# Designing a minibinder against a DUF192 domain protein

A tryptophan stands out on one loop of the target, at a site that mixes methionines and alanines with several arginines and a short acidic stretch of helix. The target is a DUF192 domain-containing protein from Alphaproteobacteria, and the sequence used may be a single domain of it. The binder is an 85-residue minibinder.

Target sequence: MLSVVGGLLLAVSTPQPLQAQGAPKFPTDSLTIVAAPDERHTFTVEVARTEDQRAWGLMYRRELARDHGMLFVYPRVRRVAMWMKNTFISLDMLFIGPDGRIRRIHRDAEPESRASIRSGKPVKAVLEVRAGTAARLGLEPGDRVRHPVFGGGG

Starting binder: NETLEKLKKVVKKHGFGLILFNPEGEPYETFKEDEDEDEDEDEDEDELMEAFEQVKDLLKELEEQGYDVEVGTGPSFRVRKRENQ

Backbone model:
């Protein structure tokens, strides 16, 4: 952290987020989640494709809109683990295969936790959204996420 | 730094990402996740998860040695040595 000492004013007034010095830029895109019985929900997502972007993720964010999220895109289909280090908002995590099908849903990830949250199955992407989104939309494993990164009819 | 060398070995073996920064915040070494592997090389989930836990332990050691570890989600990691006082 380049300016950790400079950020210590947080205890006196408003918190000073550290990402202001090191946060990568994230391109934005749209994607669609198709929930049963064929309900379509469009999200605006920031896309994390590079090592730097994926490592940063949603660190230090104070809020995330109901129709926004971050799509982590991996260069190969493989099992991954996520954690909530330096992440202040609770999230739902959708673990998505290369065909665009949700393979696992982890609900209400605990802010700041260092515990590993495993995909359990190989995935092409992870979609992180505001906690409670999966319940609100009735999402289940097998539901489809449409975005150009998914090749199998997705 | 022996801890850092161990970290580099683990990330290289398992195709994790790692970016190392000098104290001025400039990257000086990068390990990319796109290490080439055949599709028929099936990773054992237990082995992969042990590697993630090993990385987390090594990152904690680096934090104790004065490094900043700026990571929100894996398997890519950012590590920077703090200025010593």
């Amino acid at each position: 952290m380049l300016s950790v000492v400079g950020g210590l004013l947080l205890a006196v007034s408003t918190p000073q987020p550290l990402q202001a010095q090191g946060a990568p830029k994230f391109p934005t895109d749209s994607l669609t989640i198709v929930a049963a019985p064929d309900e379509r929900h469009t999200f605006t997502v920031e896309v994390a494709r590079t090592e730097d972007q994926r490592a940063w993720g949603l660190m230090y964010r104070r809020e995330l809109a109901r129709d926004h999220g971050m799509l982590f895109v991996y260069p190969r289909v493989r099992r991954v683990a996520m954690w909530m280090k330096n992440t202040f908002i609770s999230l739902d995590m959708l673990f998505i295969g290369p065909d665009g099908r949700i393979r696992r849903i982890h609900r209400d990830a605990e802010p700041e936790s260092r515990a590993s949250i495993r995909s359990g199955k190989p995935v092409k992407a992870v979609l992180e959204v505001r906690a409670g989104t999966a319940a609100r939309l009735g999402l289940e494993p097998g539901d489809r996420v449409r975005h150009p990164v998914f090749g199998g009819g997705g | 730094n022996e801890t850092l060398e161990k970290l580099k070995k683990v990330v290289k073996k398992h195709g994790f990402g790692l970016i190392l920064f000098n104290p001025e915040g400039e990257p000086y070494e990068t390990f990319k996740e796109d290490e080439d592997e055949d599709e028929d090389e099936d990773e054992d989930e237990d082995e992969l998860m042990e590697a993630f836990e090993q990385v987390k332990d090594l990152l904690k050691e680096l934090e104790e040695q004065g490094y900043d570890v700026e990571v929100g989600t894996g398997p890519s990691f950012r590590v920077r040595k703090r200025e010593n006082q």

Every structure and binding outcome here is a prediction from a modelled interface, with nothing measured.

In the starting model, the binder's second helix lies along the target loop bearing that tryptophan, Trp83. The binder's last strand and the loop before it meet the target helix running from Glu51 to Trp56. Each candidate is made from the running best, initially the starting design, and all replacements are in the binder.

## 1. E33R+D34T+E45Q+F52Y

Predicted binding of the target after E33R+D34T+E45Q+F52Y deteriorates. In the starting design, binder Glu33 and Glu45 form salt bridges with target Arg54 and Arg79, respectively. Binder Asp34 grazes target Pro75, and binder Phe52 rests on target Val80 and Ala81.

The candidate cannot be placed reliably, so its contacts are unknown. Removing acids and adding an arginine near target arginines is plausibly unfavorable, but no replacement can be singled out. The starting design stays.

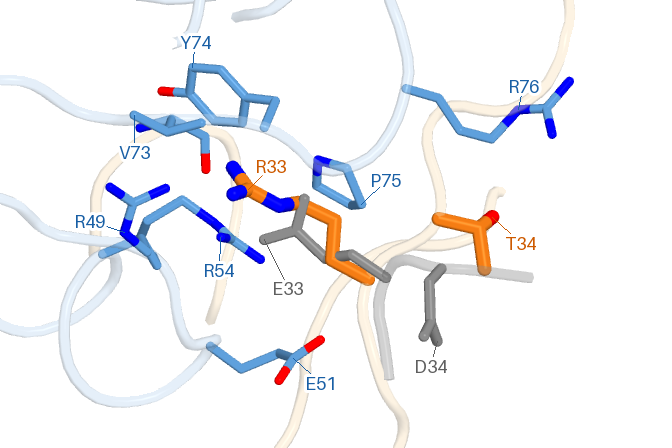
E33R+D34T laid onto the earlier pose near target Glu51, Arg54, Pro75 and Arg76, with old side chains gray, new ones orange and target residues blue. In every panel, a dashed line is a polar contact in that particular model; the discussion ignores those that don't recur across predictions.

## 2. V71S

The V71S candidate is assessed here, and its predicted binding is far stronger than that of the running best. Binder Val71, in the loop before the last strand, leans on target Trp83. Serine instead sits lightly among target Ala55, Met59, Trp83, Lys85 and Asn86.

No new bond explains so large a gain. A smaller, more polar side chain may let this loop settle into a confined spot. V71S is carried forward.

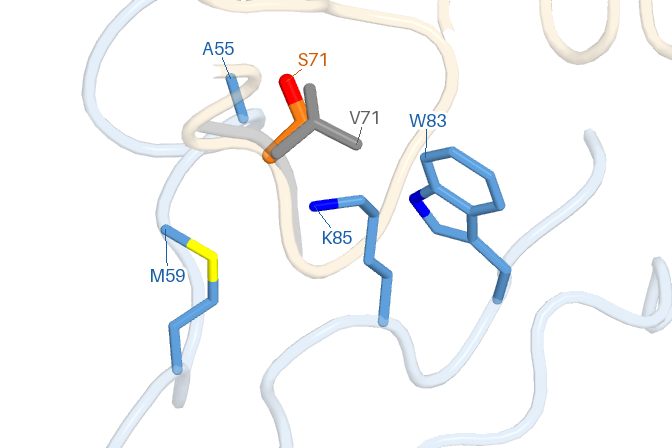
V71S among target Ala55, Met59, Trp83 and Lys85.

## 3. D34E+E35D+L48D+K56G

In the D34E+E35D+L48D+K56G candidate, the binder's modelled hold on the target is much weaker. Binder Lys56, in the second helix, lies against target Trp83 and hydrogen bonds to target Ser116 and the Arg114 backbone. Glycine keeps none of this, and it generally destabilizes helices.

Binder Asp35 and Asp48 gain salt bridges with target Arg76 and Arg79, and the binder's Glu34 backbone bonds to target Arg78. However, the pose shifts, and binder Ile19 and Lys32 lose their contact with the target's acidic stretch. Losing the lysine is a plausible cause, though it is not isolated. The candidate is dropped.

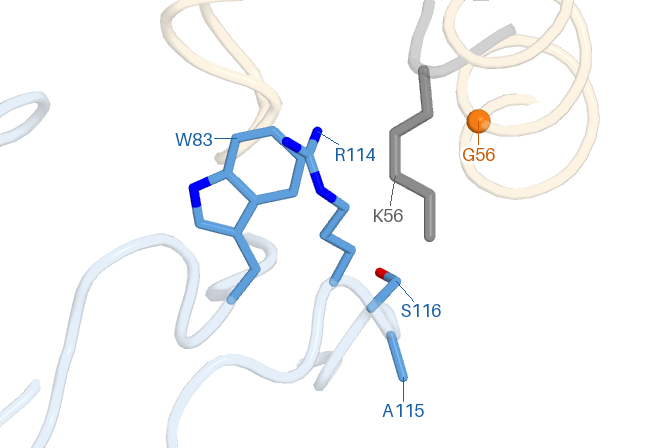
K56G beside target Trp83, Arg114, Ala115 and Ser116.

## 4. G15L+F16D+G17H+S71I

Put simply, G15L+F16D+G17H+S71I is predicted to make the binder stick far less tightly. In the running best, the backbone of binder Gly15 bonds to target Arg78, while binder Phe16 and Gly17 only skim target Arg78 and Glu51.

No dependable arrangement emerges for the candidate. Replacing glycines may strain the turn into the binder's first strand, and isoleucine returns branched bulk to position 71. These effects cannot be separated, and nothing is kept.

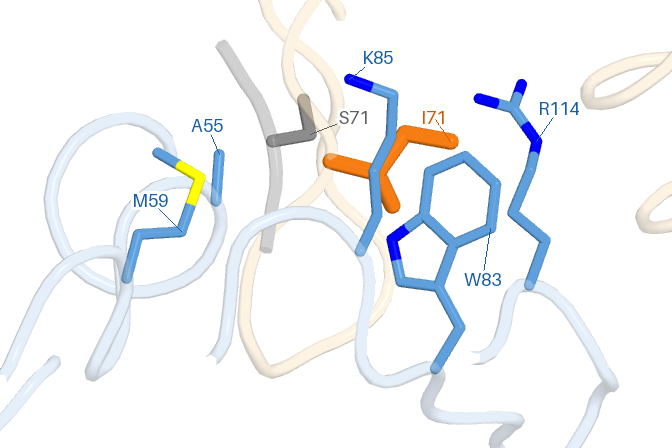
S71I laid onto the earlier pose, with target Ala55, Met59, Trp83 and Lys85.

## 5. F16L+E33D+D34E+E43D

The computed verdict on F16L+E33D+D34E+E43D is essentially unchanged binding. Binder loop positions 16, 34 and 43 lose their contacts with target Arg76 or Arg78. Binder Asp33 keeps the backbone bond to target Glu51 and trades the salt bridge with target Arg54 for bridges to target Arg76 and Arg78. Binder Ser76 also gains a hydrogen bond to target Glu51.

The acidic loop keeps its charge, which may let it change partners at little cost. The running best stays as it is.

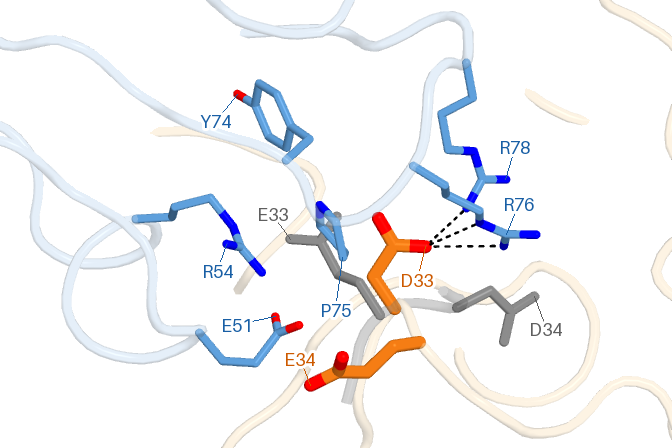
E33D+D34E near target Glu51, Arg54, Arg76 and Arg78.

## 6. E70K

After E70K, predicted binding of the target deteriorates. Binder Glu70, a loop residue, lies against target Trp56. Lysine keeps that contact and adds a hydrogen bond to target Tyr60, so the contacts do not explain the loss. The charge reversal may carry a cost that the new bond cannot repay. The glutamate is retained.

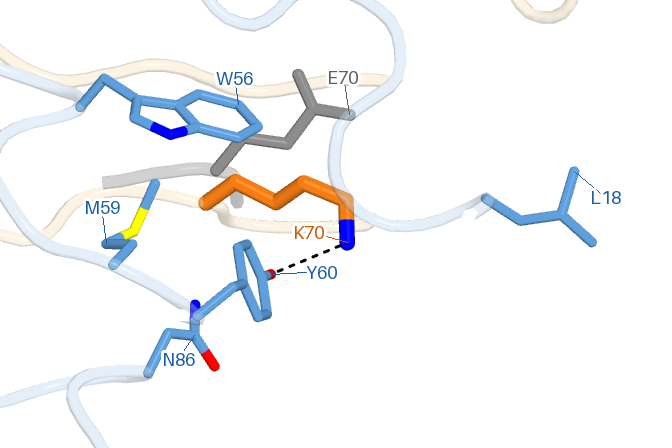
E70K with target Trp56, Met59, Tyr60 and Asn86.

## 7. E37Q+E45I+E53M+T73I

For E37Q+E45I+E53M+T73I, modelled binding is far weaker than that of the running best. Binder Glu37 has no lasting contact, but binder Glu45 pairs with target Arg79, and binder Glu53 hydrogen bonds to target Ser116. Binder Thr73 bonds to the target's Arg54 backbone and nestles against target Phe72 and Met82.

The candidate's placement is uncertain. Its hydrophobic side chains cannot reproduce those polar bonds, which may collectively explain the loss. It is set aside.

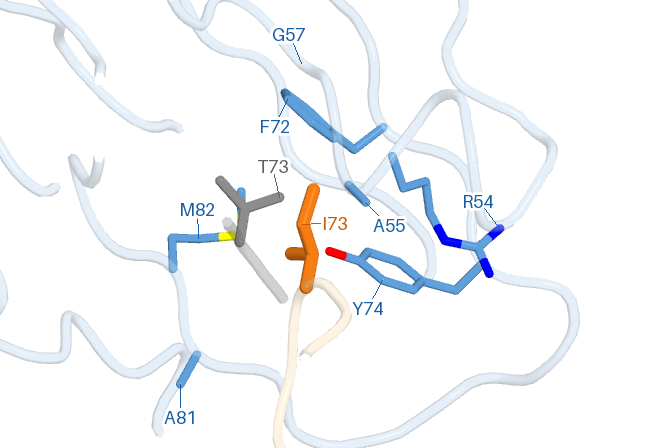
T73I near target Arg54, Phe72, Tyr74 and Met82.

## 8. F16W+F52Y+E63Q+G74I

With F16W+F52Y+E63Q+G74I, the binder's predicted hold on the target is much weaker. Beforehand, binder Glu63 forms salt bridges with target Lys85 and Arg114, and binder Phe52 covers target Val80 and Ala81. Binder Phe16 brushes target Arg78, while binder Gly74 lies just within reach of target Tyr74, Ala81, Met82 and Trp83.

No convincing complex results. Crowding at binder position 74 and lost charge at 63 are both possible causes, neither tested alone. The running best stands.

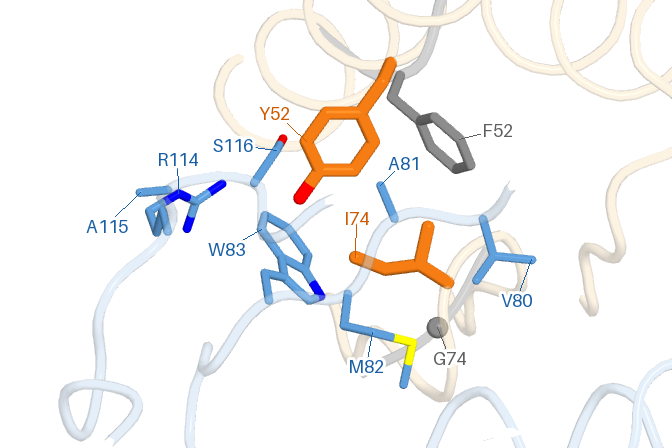
G74I+F52Y laid onto the earlier pose, with target Val80, Ala81, Met82 and Trp83.

## 9. S71L

S71L is expected to make the binder stick far less tightly. Binder Ser71 fits lightly between the target's Ala55, Met59 and Trp83 loop, whereas the leucine candidate finds no reliable fit. Serine outperforms both valine and leucine in single replacements, and the isoleucine candidate agrees. This spot appears to need a small or polar residue, so serine stays.

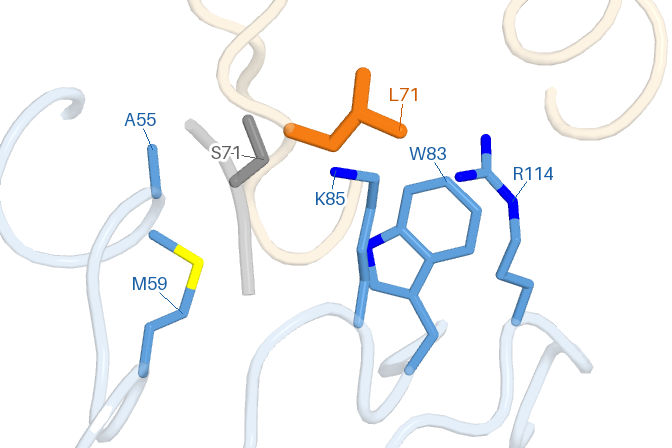
S71L among target Ala55, Met59, Trp83 and Lys85.

## 10. R78H

The predicted verdict on R78H is sharply reduced binding. Binder Arg78, on the last strand, forms a salt bridge with target Asp52, stretches across target Ala55 and Trp56, and bonds to the target's Gly22 backbone.

Histidine still touches target Ala55 and hydrogen bonds to Asp52, but loses the salt bridge and the contacts with target Trp56 and Gly22. Being shorter and mostly neutral, it probably lacks both the reach and the charge. Arginine is retained.

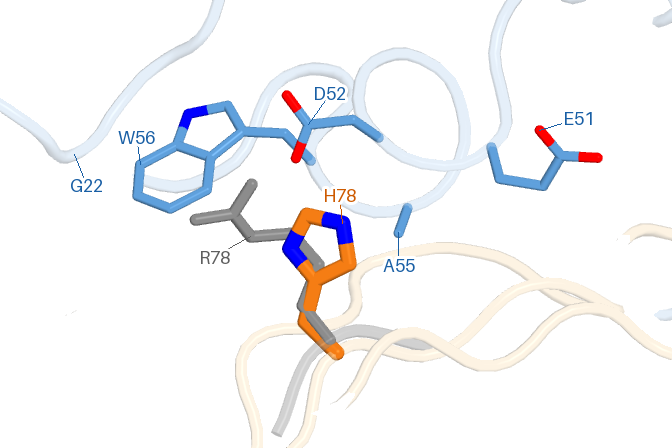
R78H with target Gly22, Asp52, Ala55 and Trp56.

## 11. S76R

Computed binding after S76R deteriorates greatly. Binder Ser76, also on the last strand, sits against target Glu51 and Ala55. The arginine candidate has no trustworthy placement. Although nearby target acids might seem to invite a positive charge, the strand probably runs too close to the target helix to admit so long a side chain. The replacement is discarded.

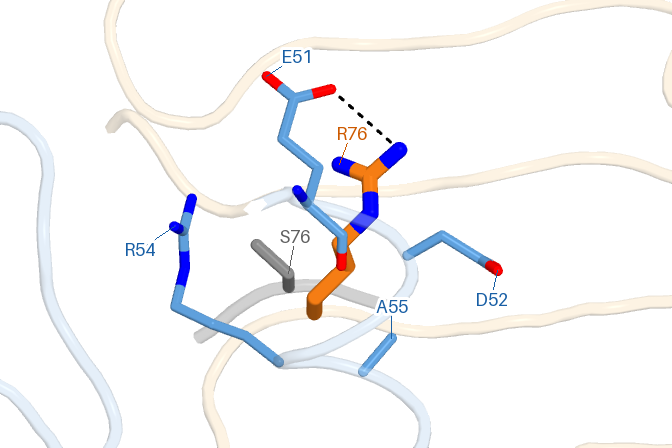
S76R beside target Glu51, Asp52, Arg54 and Ala55.

## 12. F52L

The candidate here is F52L, and its predicted binding is far weaker than that of the running best. Binder Phe52 projects from the second helix onto target Val80 and Ala81. Leucine only just reaches Ala81, and binder Leu59 also loses contact with target Trp83. Hydrophobicity alone seems insufficient, and the broad ring may help seat the whole helix. Phenylalanine stays.

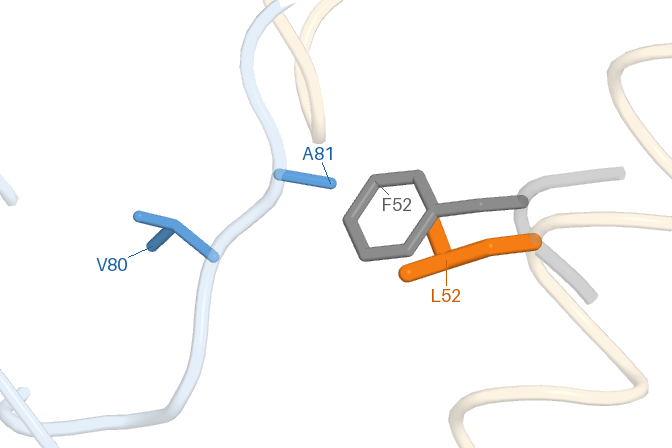
F52L next to target Val80 and Ala81.

## 13. E50R+T73N+P75I+S76A

In the E50R+T73N+P75I+S76A candidate, the binder's predicted hold on the target is stronger. Binder Asn73 stays against target Phe72 and Met82, exchanging threonine's bond to the target's Arg54 backbone for bonds to target Glu128 and the Trp83 backbone. Binder Pro75 touches target Tyr74 and Val80, whereas its isoleucine replacement spreads over target Arg78, Val80 and Ala81.

Binder Ala76 keeps the contacts with target Glu51 and Ala55, and binder position 50 has no stable contact either way. The loop changes at 73 and 75 plausibly improve the fit, but credit belongs to the set. All four are carried forward.

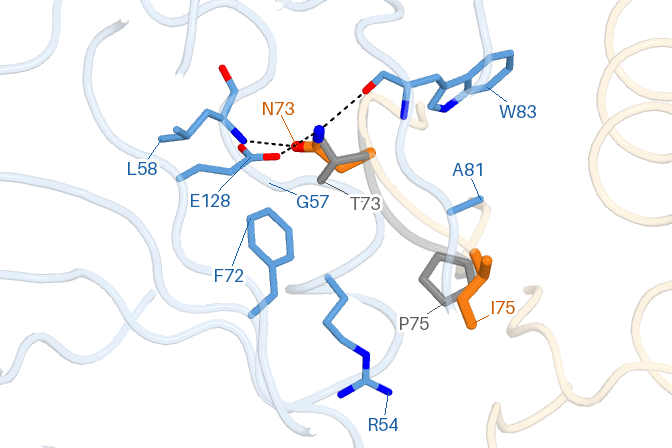
T73N+P75I with target Phe72, Ala81, Trp83 and Glu128.

## 14. F52A

Put simply, F52A makes the modelled binder stick far less tightly. In the running best, binder Phe52 now contacts target Ala81, Trp83 and Ser116, while alanine merely grazes Ser116. Binder Lys56 loses its bond to target Ser116, and binder Asn73 turns from target Phe72 and Trp83 toward Arg54. As with leucine, the disturbance spreads, suggesting that the ring supports neighboring contacts. The candidate is dropped.

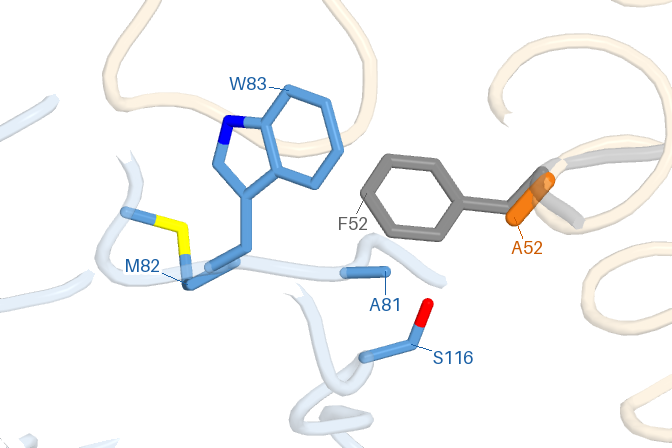
F52A near target Ala81, Met82, Trp83 and Ser116.

## 15. L48V

The computed verdict on L48V is improved binding. Binder Leu48, early in the second helix, touches target Arg79 and Val80, while valine touches only Arg79. The contacts do not account for the gain, although a shorter side chain may sit more comfortably against this target loop. L48V is carried forward.

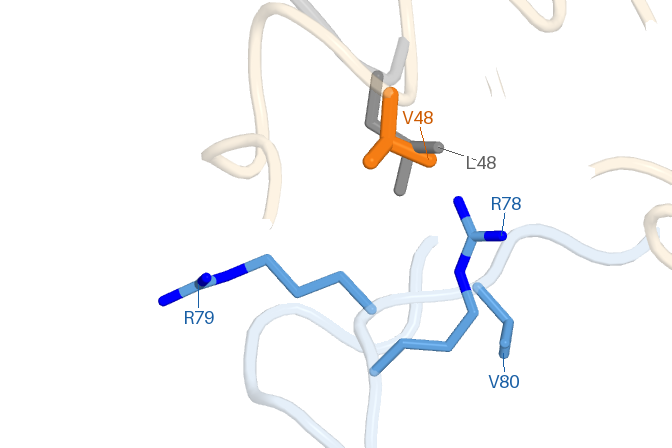
L48V beside target Arg78, Arg79 and Val80.

## 16. R78L

Predicted binding after R78L deteriorates severely. Binder Arg78 pairs with target Asp52 and lies over target Ala55 and Trp56. With leucine, the model settles on no reliable complex. Leucine offers a nonpolar surface but no partner for the acid. Together with the histidine result, this suggests a need for a long, positive side chain, and arginine stays.

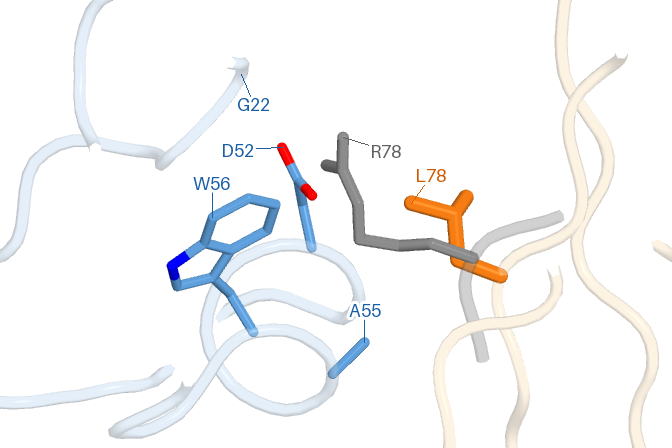
R78L laid onto the earlier pose, with target Gly22, Asp52, Ala55 and Trp56.

## 17. D44S

For the D44S candidate, predicted binding is on par with that of the running best. Binder Asp44, just before the second helix, makes only glancing contact with target Arg79, and serine does the same. The acid forms no salt bridge there, which probably makes its charge dispensable. The replacement is not adopted.

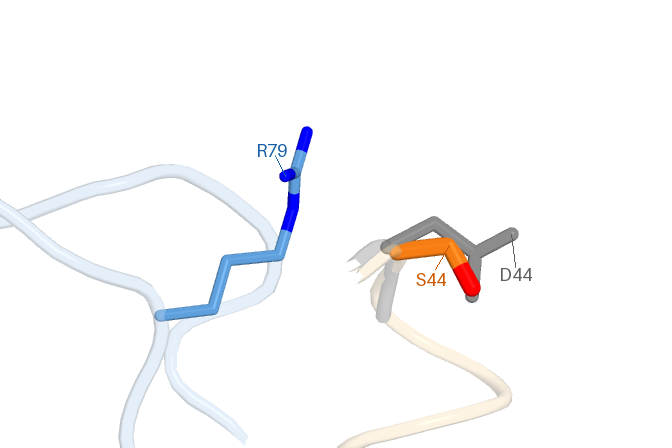
D44S near target Arg79.

## 18. E45F+K56L+K60Q+V69A

With E45F+K56L+K60Q+V69A, the binder's computed hold on the target is much weaker. In the running best, binder Glu45 pairs with target Arg118, and binder Lys56 links target Trp83, Arg114 and Ser116. Binder Lys60 skims target Arg114, while binder Val69 rests on target Lys85 and bonds through its backbone to target Lys85 and Asn86.

The candidate cannot be positioned with confidence. Losing the polar groups at binder positions 45 and 56 is a reasonable but unisolated explanation. Nothing is kept.

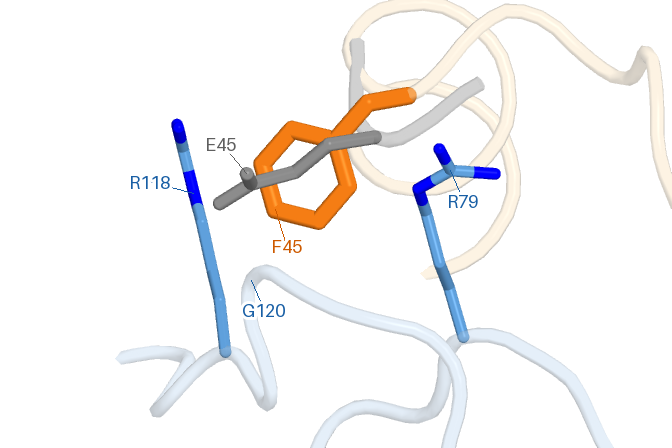
E45F with target Arg79, Arg118 and Gly120.

## The resulting design

The overall best is candidate 15, which carries L48V+E50R+V71S+T73N+P75I+S76A relative to the start. Its predicted binding is far better than the starting design's, and its interface is modelled with confidence.

Final binder: NETLEKLKKVVKKHGFGLILFNPEGEPYETFKEDEDEDEDEDEDEDEVMRAFEQVKDLLKELEEQGYDVESGNGIAFRVRKRENQ

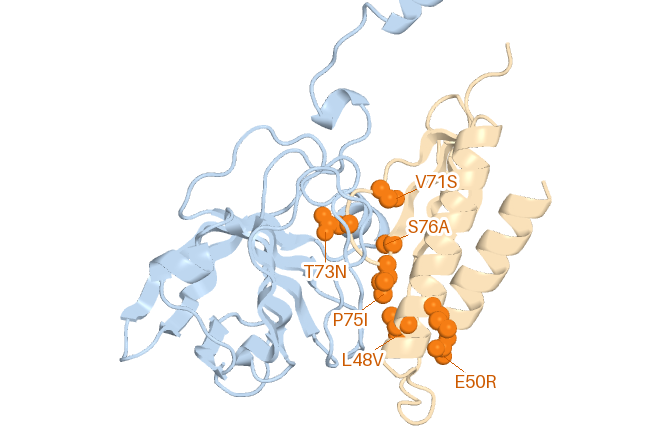
The whole final complex, with the target pale blue, the binder pale orange and side chains that differ from the start as orange spheres.

## What the target wants from a binder

The predictions favor two binder anchors, each supported by single replacements. Position 52 does best with phenylalanine against target Ala81, Met82, Trp83 and Ser116, where leucine and alanine fall far short. Position 78 does best with arginine, which reaches target Asp52 while covering Ala55 and Trp56.

Close to the target, the predictions favor compact binder residues: serine at 71, serine or alanine at 76, and valine over leucine at 48. Binder Asn73 and Ile75 are favored as part of a group. The final model retains their packing but not the asparagine's hydrogen bonds, so those bonds are uncertain.

Binder Lys56 and the acids facing the target's basic residues, such as binder Glu45 and Glu63, appear worth keeping, though that evidence comes from combined replacements. The binder's acidic loop tolerates some change. The predictions argue against hydrophobic bulk at binder position 71, arginine at 76, lysine at 70, and shortening either anchor.